Antibody Fv variants against a Flavobacteriaceae STAS/SEC14 domain-containing protein

The target was a STAS/SEC14 domain-containing protein from Flavobacteriaceae, possibly one domain of a longer chain. The modelled site lay along its N-terminal strand and a nearby helix.

Target sequence: MSMFYNYDLGGAKIFIFDEFLVNQIEEGETVTPKDNEILRKIIDRHFSNKPVIYISNRHFSYSVDPLTYLTTSKIHNLLAIAIVTDKPVARDNAQFESNFYSKPFKIFDTLSQAMEWVHKVILEEYEG

Starting Fv: VH: EVTLKESGPALVKPTQTLTLTCTFSGFSLTRGGVVVGWIRQPPGKALEWLANINGDDHKHYNPSLKNRLTISKDTSKNQVVLTMTNMDPVDTATYYCARIETNAFAVWGQGTMVTVSS VL: DIQMTQSPSSLSASVGDRVTITCLASDDIISFLAWYQQKPGKAPKLLIYAASKLQSGVPSRFSGSGSGTDYTLTISSLQPEDFATYYCQQDFGPPQTFGGGTKVEIK

Here is the predicted structure of the unmutated complex.
């Protein structure tokens, strides 16, 4: 898979691929519903109604306002969220956050594992 | 120091294919975050974007011209090549290559004037 | 596709005047907007990126503002060397689009 486009938002970097995007949020940031509105517009621009998976690459420590997931769930073509982290604290935080998201939400140790899952989810969407 | 320079023919006849080469230095076109694009400007008129290519070989074309444009790169020669088919006198313009880093055309070549006439 | 509408198409002003150029995007571009200056016979020069960030080496009399669909380039005190055509450009995503340009003439 190859990168299609990228953004530097100052507090985060977003990398756009054909079937998914990767969001890498900077150390000490707090993700809020306002940040999710920016994400929605990026998804609309590059994916429109095309299925897309959100991959959070949790290289840095940051926090998420739980209300953010309520608005993320409303992005109709965003099929699922994948979290990538090899750090126990970040895994625990992601597990807690999963309770606020109503669509598929999975946690992986590596980006490669997340990408395999993305492929599977996308194939099922097109076949169904 | 980052530089780009356009090269190609100054005169092209209608219906011929234009091939332009952008030779650059001071960076490598090997990562998806690095983008080289082509922009043209007819005499006395506004800038018009043509095509982009990134280090992962992902390409975008101006949709009004996409059937006529091909962009490619040779990373070993630090070159990007634009091909535009079926040239017409309305395609007379200065053609620029430029580099994007972090969402703007920050470095431009000097441009090359291409005239299309019989 | 995102269309960029730039106004005015031309203006004349005196040295020392405050000059404002407006750029409207047909859809929200989330401050992914650049401003370029182009002098006759020269390539464009980047002035402002990300709507408001000043490119290195650009005089501080140039500033950018705006959000959503409405963006503005301001020259706080016009200088004789600012005679040029100015272009806005969105880089929120392909296809990249430029405004029609604003020619600034100094009296």

On the target, the strand ran from Phe4 through Tyr5, Asn6 and Tyr7 to Asp8, flanked by loop residues Met1, Ser2, Met3 and Leu9. Phe15, also in a strand, and the helical residues Ile38, Lys41, Ile42, Arg45 and His46 completed the site. Numbering is sequential along each chain, including the binder's VH and VL, and follows no antibody scheme.

All structures and outcomes here were computed predictions, and none was tested experimentally. Each round mutated the best design so far, called the reference, and was compared with it. The first reference was the starting Fv, which could not be placed reliably on the target.

1. VL I30P/F92Y was predicted to weaken binding. Proline restricted the backbone of CDR-L1, while tyrosine added a hydroxyl to an aromatic ring in CDR-L3. Neither the reference nor the variant had a trustworthy pose, so the loss could not be traced to a contact. The starting Fv remained the reference.

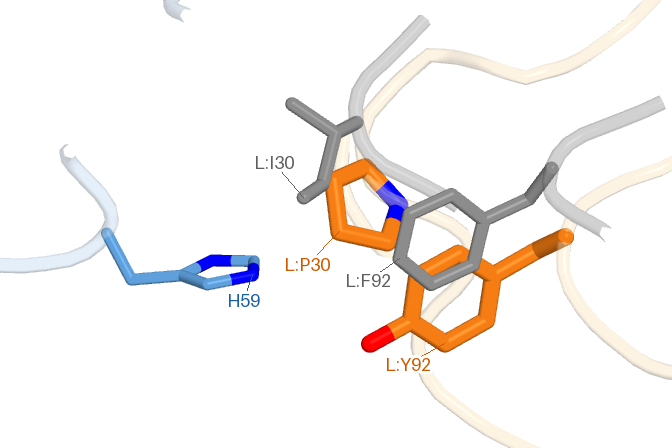
VL I30P/F92Y near target His59, with the old binder overlaid on the new pose, old side chains in gray, new ones in orange and target residues in blue. Dashes in these pictures mark polar contacts in a single prediction; a bond that most other predictions lack is treated as absent in the text.

2. VL I30E/F92R gave a predicted loss. Two hydrophobic side chains became charged ones, which are generally more costly to bury. The placement of the Fv was still uncertain, however, so that explanation stayed a conjecture. Both mutations were dropped.

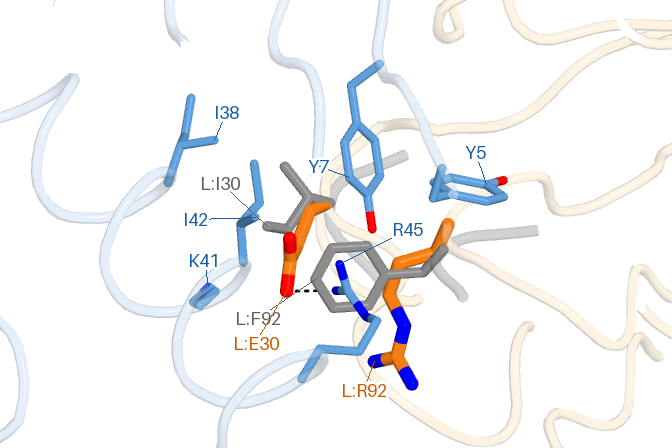
VL I30E/F92R with target Tyr5, Tyr7, Ile38, Lys41, Ile42 and Arg45.

3. With VH G32P/D56N, predicted binding weakened. The pair exchanged a flexible glycine in CDR-H1 for a rigid proline and removed a negative charge from CDR-H2. No dependable pose emerged to show which change mattered, and neither was kept.

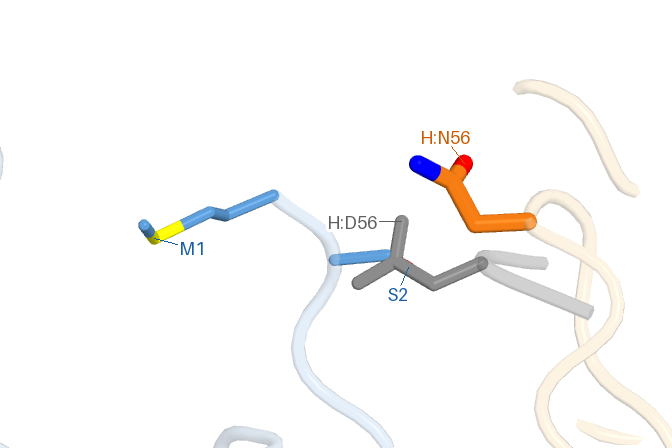
VH D56N near target Met1 and Ser2, with the old binder overlaid on the new pose.

4. VH N103T with VL I30S resulted in a predicted loss. An amide in CDR-H3 became a branched alcohol, and the hydrophobic isoleucine in CDR-L1 became a small polar serine. The binding mode remained unresolved, leaving no contacts to interpret, and the reference stood.

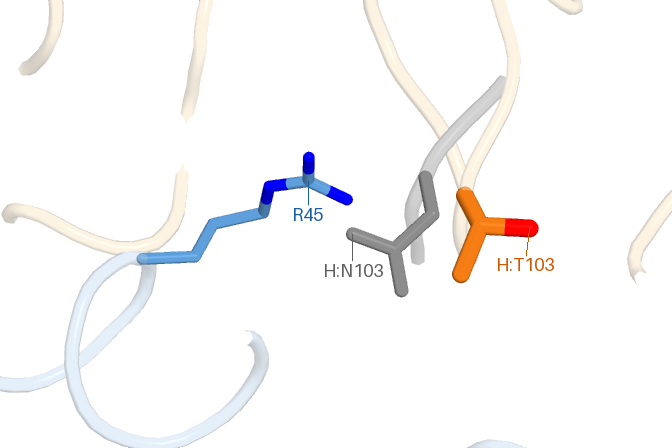
VH N103T near target Arg45, with the old binder superimposed on the new pose.

5. VH V35W was predicted to strengthen binding. With valine at this CDR-H1 position the Fv had lacked a settled pose; with tryptophan it had one, in which VH Trp35 rested against target Phe4 and hydrogen-bonded to target Asn6. An indole offers a broad aromatic face and an NH donor, both absent from valine, and this probably suited a strand presenting a ring and an amide on the same side. The variant became the reference.

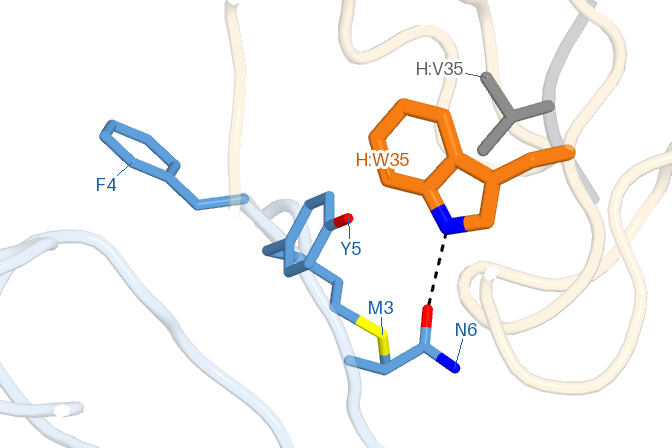
VH V35W with target Met3, Phe4, Tyr5 and Asn6.

6. VH H58F left predicted binding about the same. In CDR-H2, histidine had lain against target Phe4, and phenylalanine kept that contact while also reaching target Ser2. Either ring apparently covered Phe4 adequately, and the extra contact brought no evident benefit. VH His58 was retained.

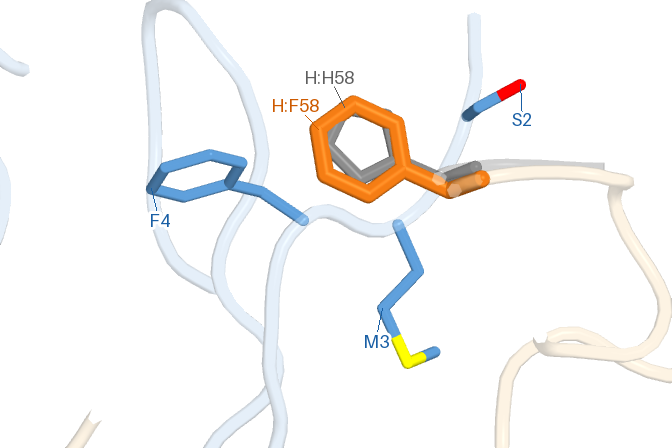
VH H58F with target Ser2, Met3 and Phe4.

7. VH G33D produced a large predicted gain. Glycine at this CDR-H1 position had only grazed target Met3 and Asn6, and aspartate made similarly light contact with those two and with target Phe15. These contacts did not explain the size of the effect. Replacing glycine may have steadied the loop that carried VH Trp35, though that was only an inference. The mutation was carried forward.

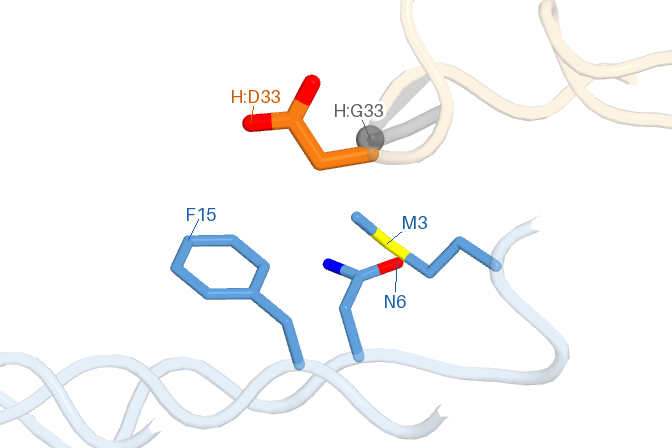
VH G33D with target Met3, Asn6 and Phe15.

8. VL D91R/F92Y made no appreciable difference to predicted binding. Both CDR-L3 positions kept their main-chain hydrogen bonds, VL 91 to target Tyr5 and VL 92 to target Tyr7. The arginine added packing against Tyr5 and a hydrogen bond to the backbone of target Asn6. VL Phe92 had nestled among target Tyr7, Lys41, Ile42 and Arg45, whereas tyrosine packed against only Tyr7 and Arg45 and hydrogen-bonded to the Lys41 backbone. Elsewhere, VH His60 gained contact with target Tyr5, VH Asn103 traded its bond to the target Asn6 backbone for packing against target Asp8, and VL Ile2 and Gly93 lost their interactions with target Arg45. The changes may have cancelled out, and the pair was not kept.

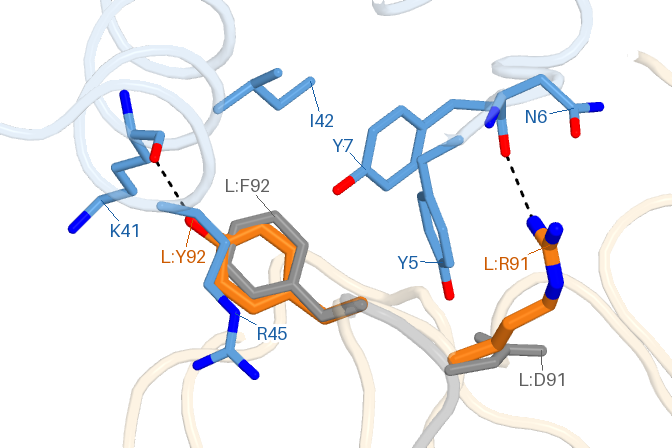
VL D91R/F92Y with target Tyr5, Asn6, Tyr7, Lys41, Ile42 and Arg45.

9. VH T102K with VL F32L brought a predicted gain. In CDR-H3, threonine had made no lasting contact, while lysine brushed target Asp8, placing a positive charge near the acid without forming a salt bridge. In CDR-L1, leucine packed against target Tyr7 and Leu9 as phenylalanine had, and nearby VL Ile30 gained contact with target Ile42. The smaller side chain may have let the loop settle closer, or the charge may have helped; the round did not separate the two. Both entered the reference.

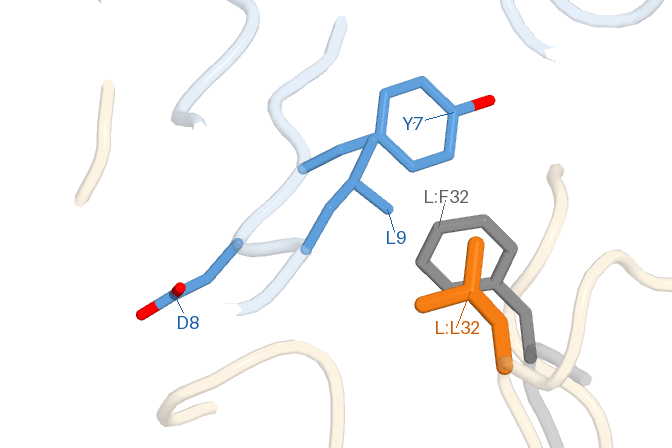
VL F32L with target Tyr7, Asp8 and Leu9.

10. With VL D27E/D91L, binding was predicted to strengthen. VL Asp27 in CDR-L1 had no stable target partner, but glutamate, longer by one methylene, formed a salt bridge with target Arg45. In CDR-L3, leucine kept the main-chain hydrogen bond to target Tyr5 and gave up the side-chain bond that VL Asp91 made to it in this reference. VL Gly93 also lost its backbone bond to Arg45. The salt bridge was a plausible source of the gain, as was removing a charge beside an aromatic ring, but neither mutation was tested alone. Both were kept.

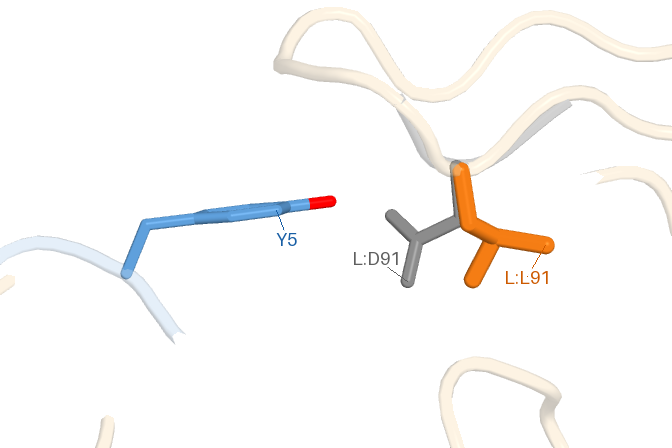
VL D91L with target Tyr5.

11. VL P95V was predicted to be roughly neutral. Proline and valine alike sat at the fringe of target Arg45, but contacts shifted beyond this CDR-L3 position. VH Trp35 gained packing against target Tyr5, VH His58 hydrogen-bonded to target Ser2, and VH His60 moved its packing from target Tyr5 to Phe4. Meanwhile, VL Phe92 lost its backbone bond to target Tyr7 and VL Pro94 came away from Tyr5. Gains on VH seemed to offset losses on VL, and the proline stayed.

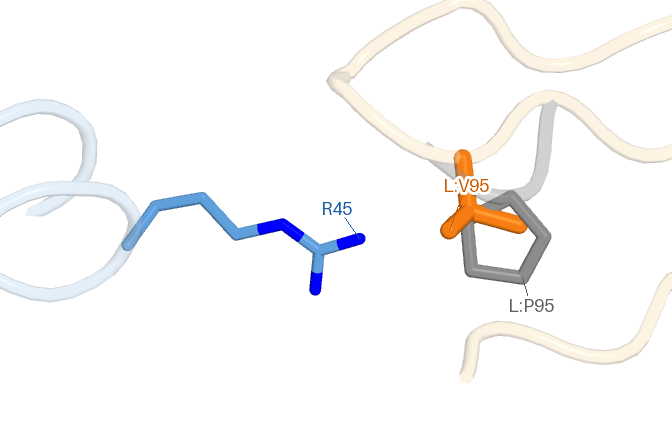
VL P95V with target Arg45.

12. After VL Q96M, predicted binding was essentially unchanged. The CDR-L3 glutamine had hydrogen-bonded to target Tyr5; methionine packed against it instead, and VH Trp35 also picked up contact with it. Tyrosine has both a hydroxyl and a ring, which may be why polar and nonpolar partners of similar length served about equally. The reference kept glutamine.

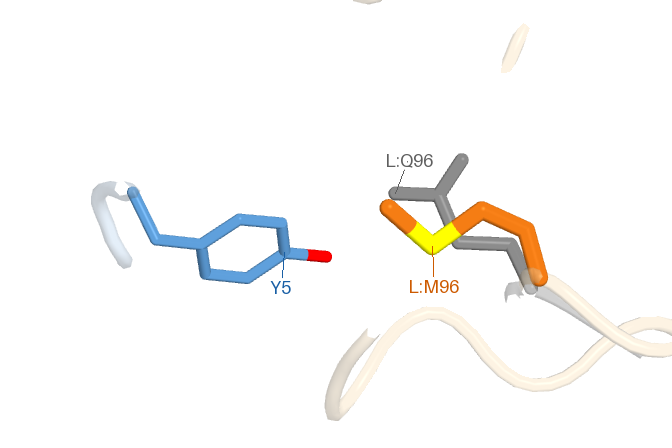
VL Q96M with target Tyr5.

13. VH K102I with VL F92Y was predicted to weaken binding. Isoleucine skimmed target Asp8 as lysine had, but offered no complementary charge. VL Tyr92 behaved as in round 8: it held on to target Tyr7 and Arg45 but exchanged packing against target Lys41 and Ile42 for a bond to the Lys41 backbone. VL Ile30 also lost its packing against Lys41. Poorer nonpolar contact with the helix, the missing charge or both could have caused the loss. Neither mutation was kept.

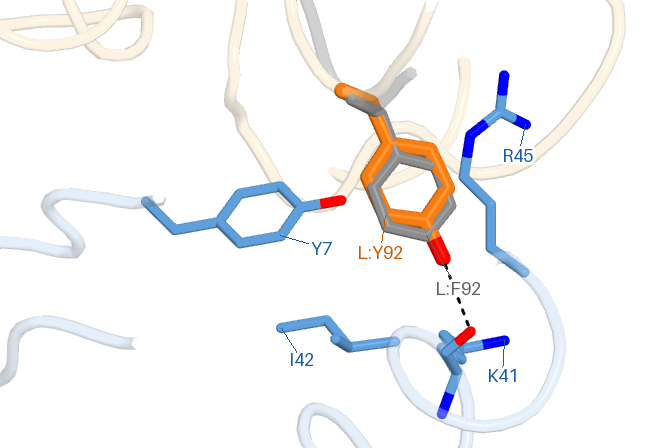
VL F92Y with target Tyr7, Lys41, Ile42 and Arg45.

14. VH K102R gave neither a predicted gain nor a loss. Arginine packed against target Asp8, which lysine had only brushed. Both side chains are long and positively charged, and the closer contact apparently added little. The reference was unchanged.

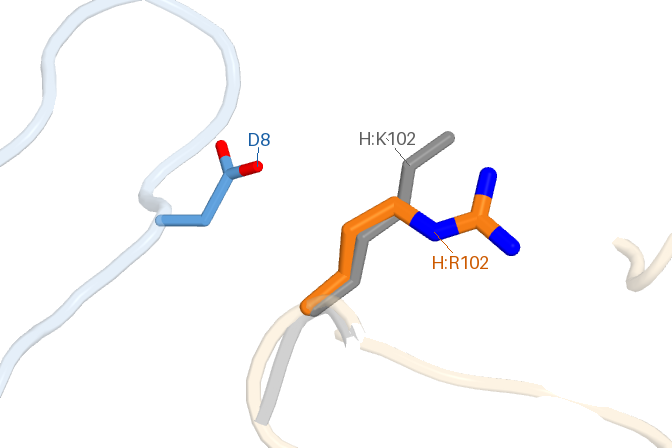
VH K102R with target Asp8.

The best design overall was the reference from round 10, carrying VH G33D/V35W/T102K and VL D27E/F32L/D91L. It showed a large predicted gain over the starting Fv, and its interface was modelled with confidence.

Final Fv: VH: EVTLKESGPALVKPTQTLTLTCTFSGFSLTRGDVWVGWIRQPPGKALEWLANINGDDHKHYNPSLKNRLTISKDTSKNQVVLTMTNMDPVDTATYYCARIEKNAFAVWGQGTMVTVSS VL: DIQMTQSPSSLSASVGDRVTITCLASEDIISLLAWYQQKPGKAPKLLIYAASKLQSGVPSRFSGSGSGTDYTLTISSLQPEDFATYYCQQLFGPPQTFGGGTKVEIK

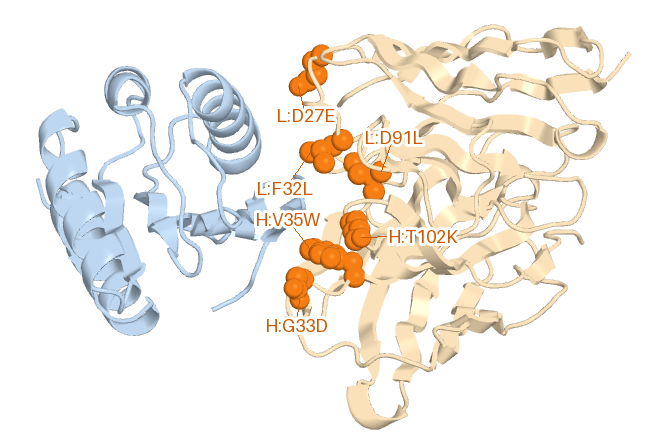
The whole final complex, with the target in pale blue, the binder in pale orange and the side chains that differ from the start as orange spheres.

Along the target's N-terminal strand, the predictions favored aromatic packing combined with hydrogen bonds. The clearest evidence came from single mutations in VH CDR-H1: tryptophan over valine at 35, meeting target Phe4 and Asn6, and aspartate over glycine at 33, which lay against Asn6 in the final model. VH Asn54, Asp56, His60 and Asn103 bonded to the target backbone between Met3 and Asp8, while the backbones of VL Leu91 and Phe92 bonded to target Tyr5 and Tyr7.

Toward the helix, the favored arrangement was a nonpolar patch edged with acids. VL Phe92 bridged target Tyr7 and the helix, VL Ile30 covered target Lys41 and Ile42, and VL Glu27 and Asp28 formed salt bridges with target Arg45 and Lys41, respectively. Support for VL Glu27, for leucine at VL 32 and 91, and for a positive charge at VH 102 near target Asp8 came only from paired mutations.

The predictions tolerated histidine or phenylalanine at VH 58, lysine or arginine at VH 102, proline or valine at VL 95, and glutamine or methionine at VL 96. They leaned against proline or polar residues at VL 30, tyrosine or arginine at VL 92, and VH G32P, D56N, K102I and N103T. Those cautions were tentative, because each mutation came with a partner, most were judged without a reliable pose, and one pair containing VL Tyr92 was neutral.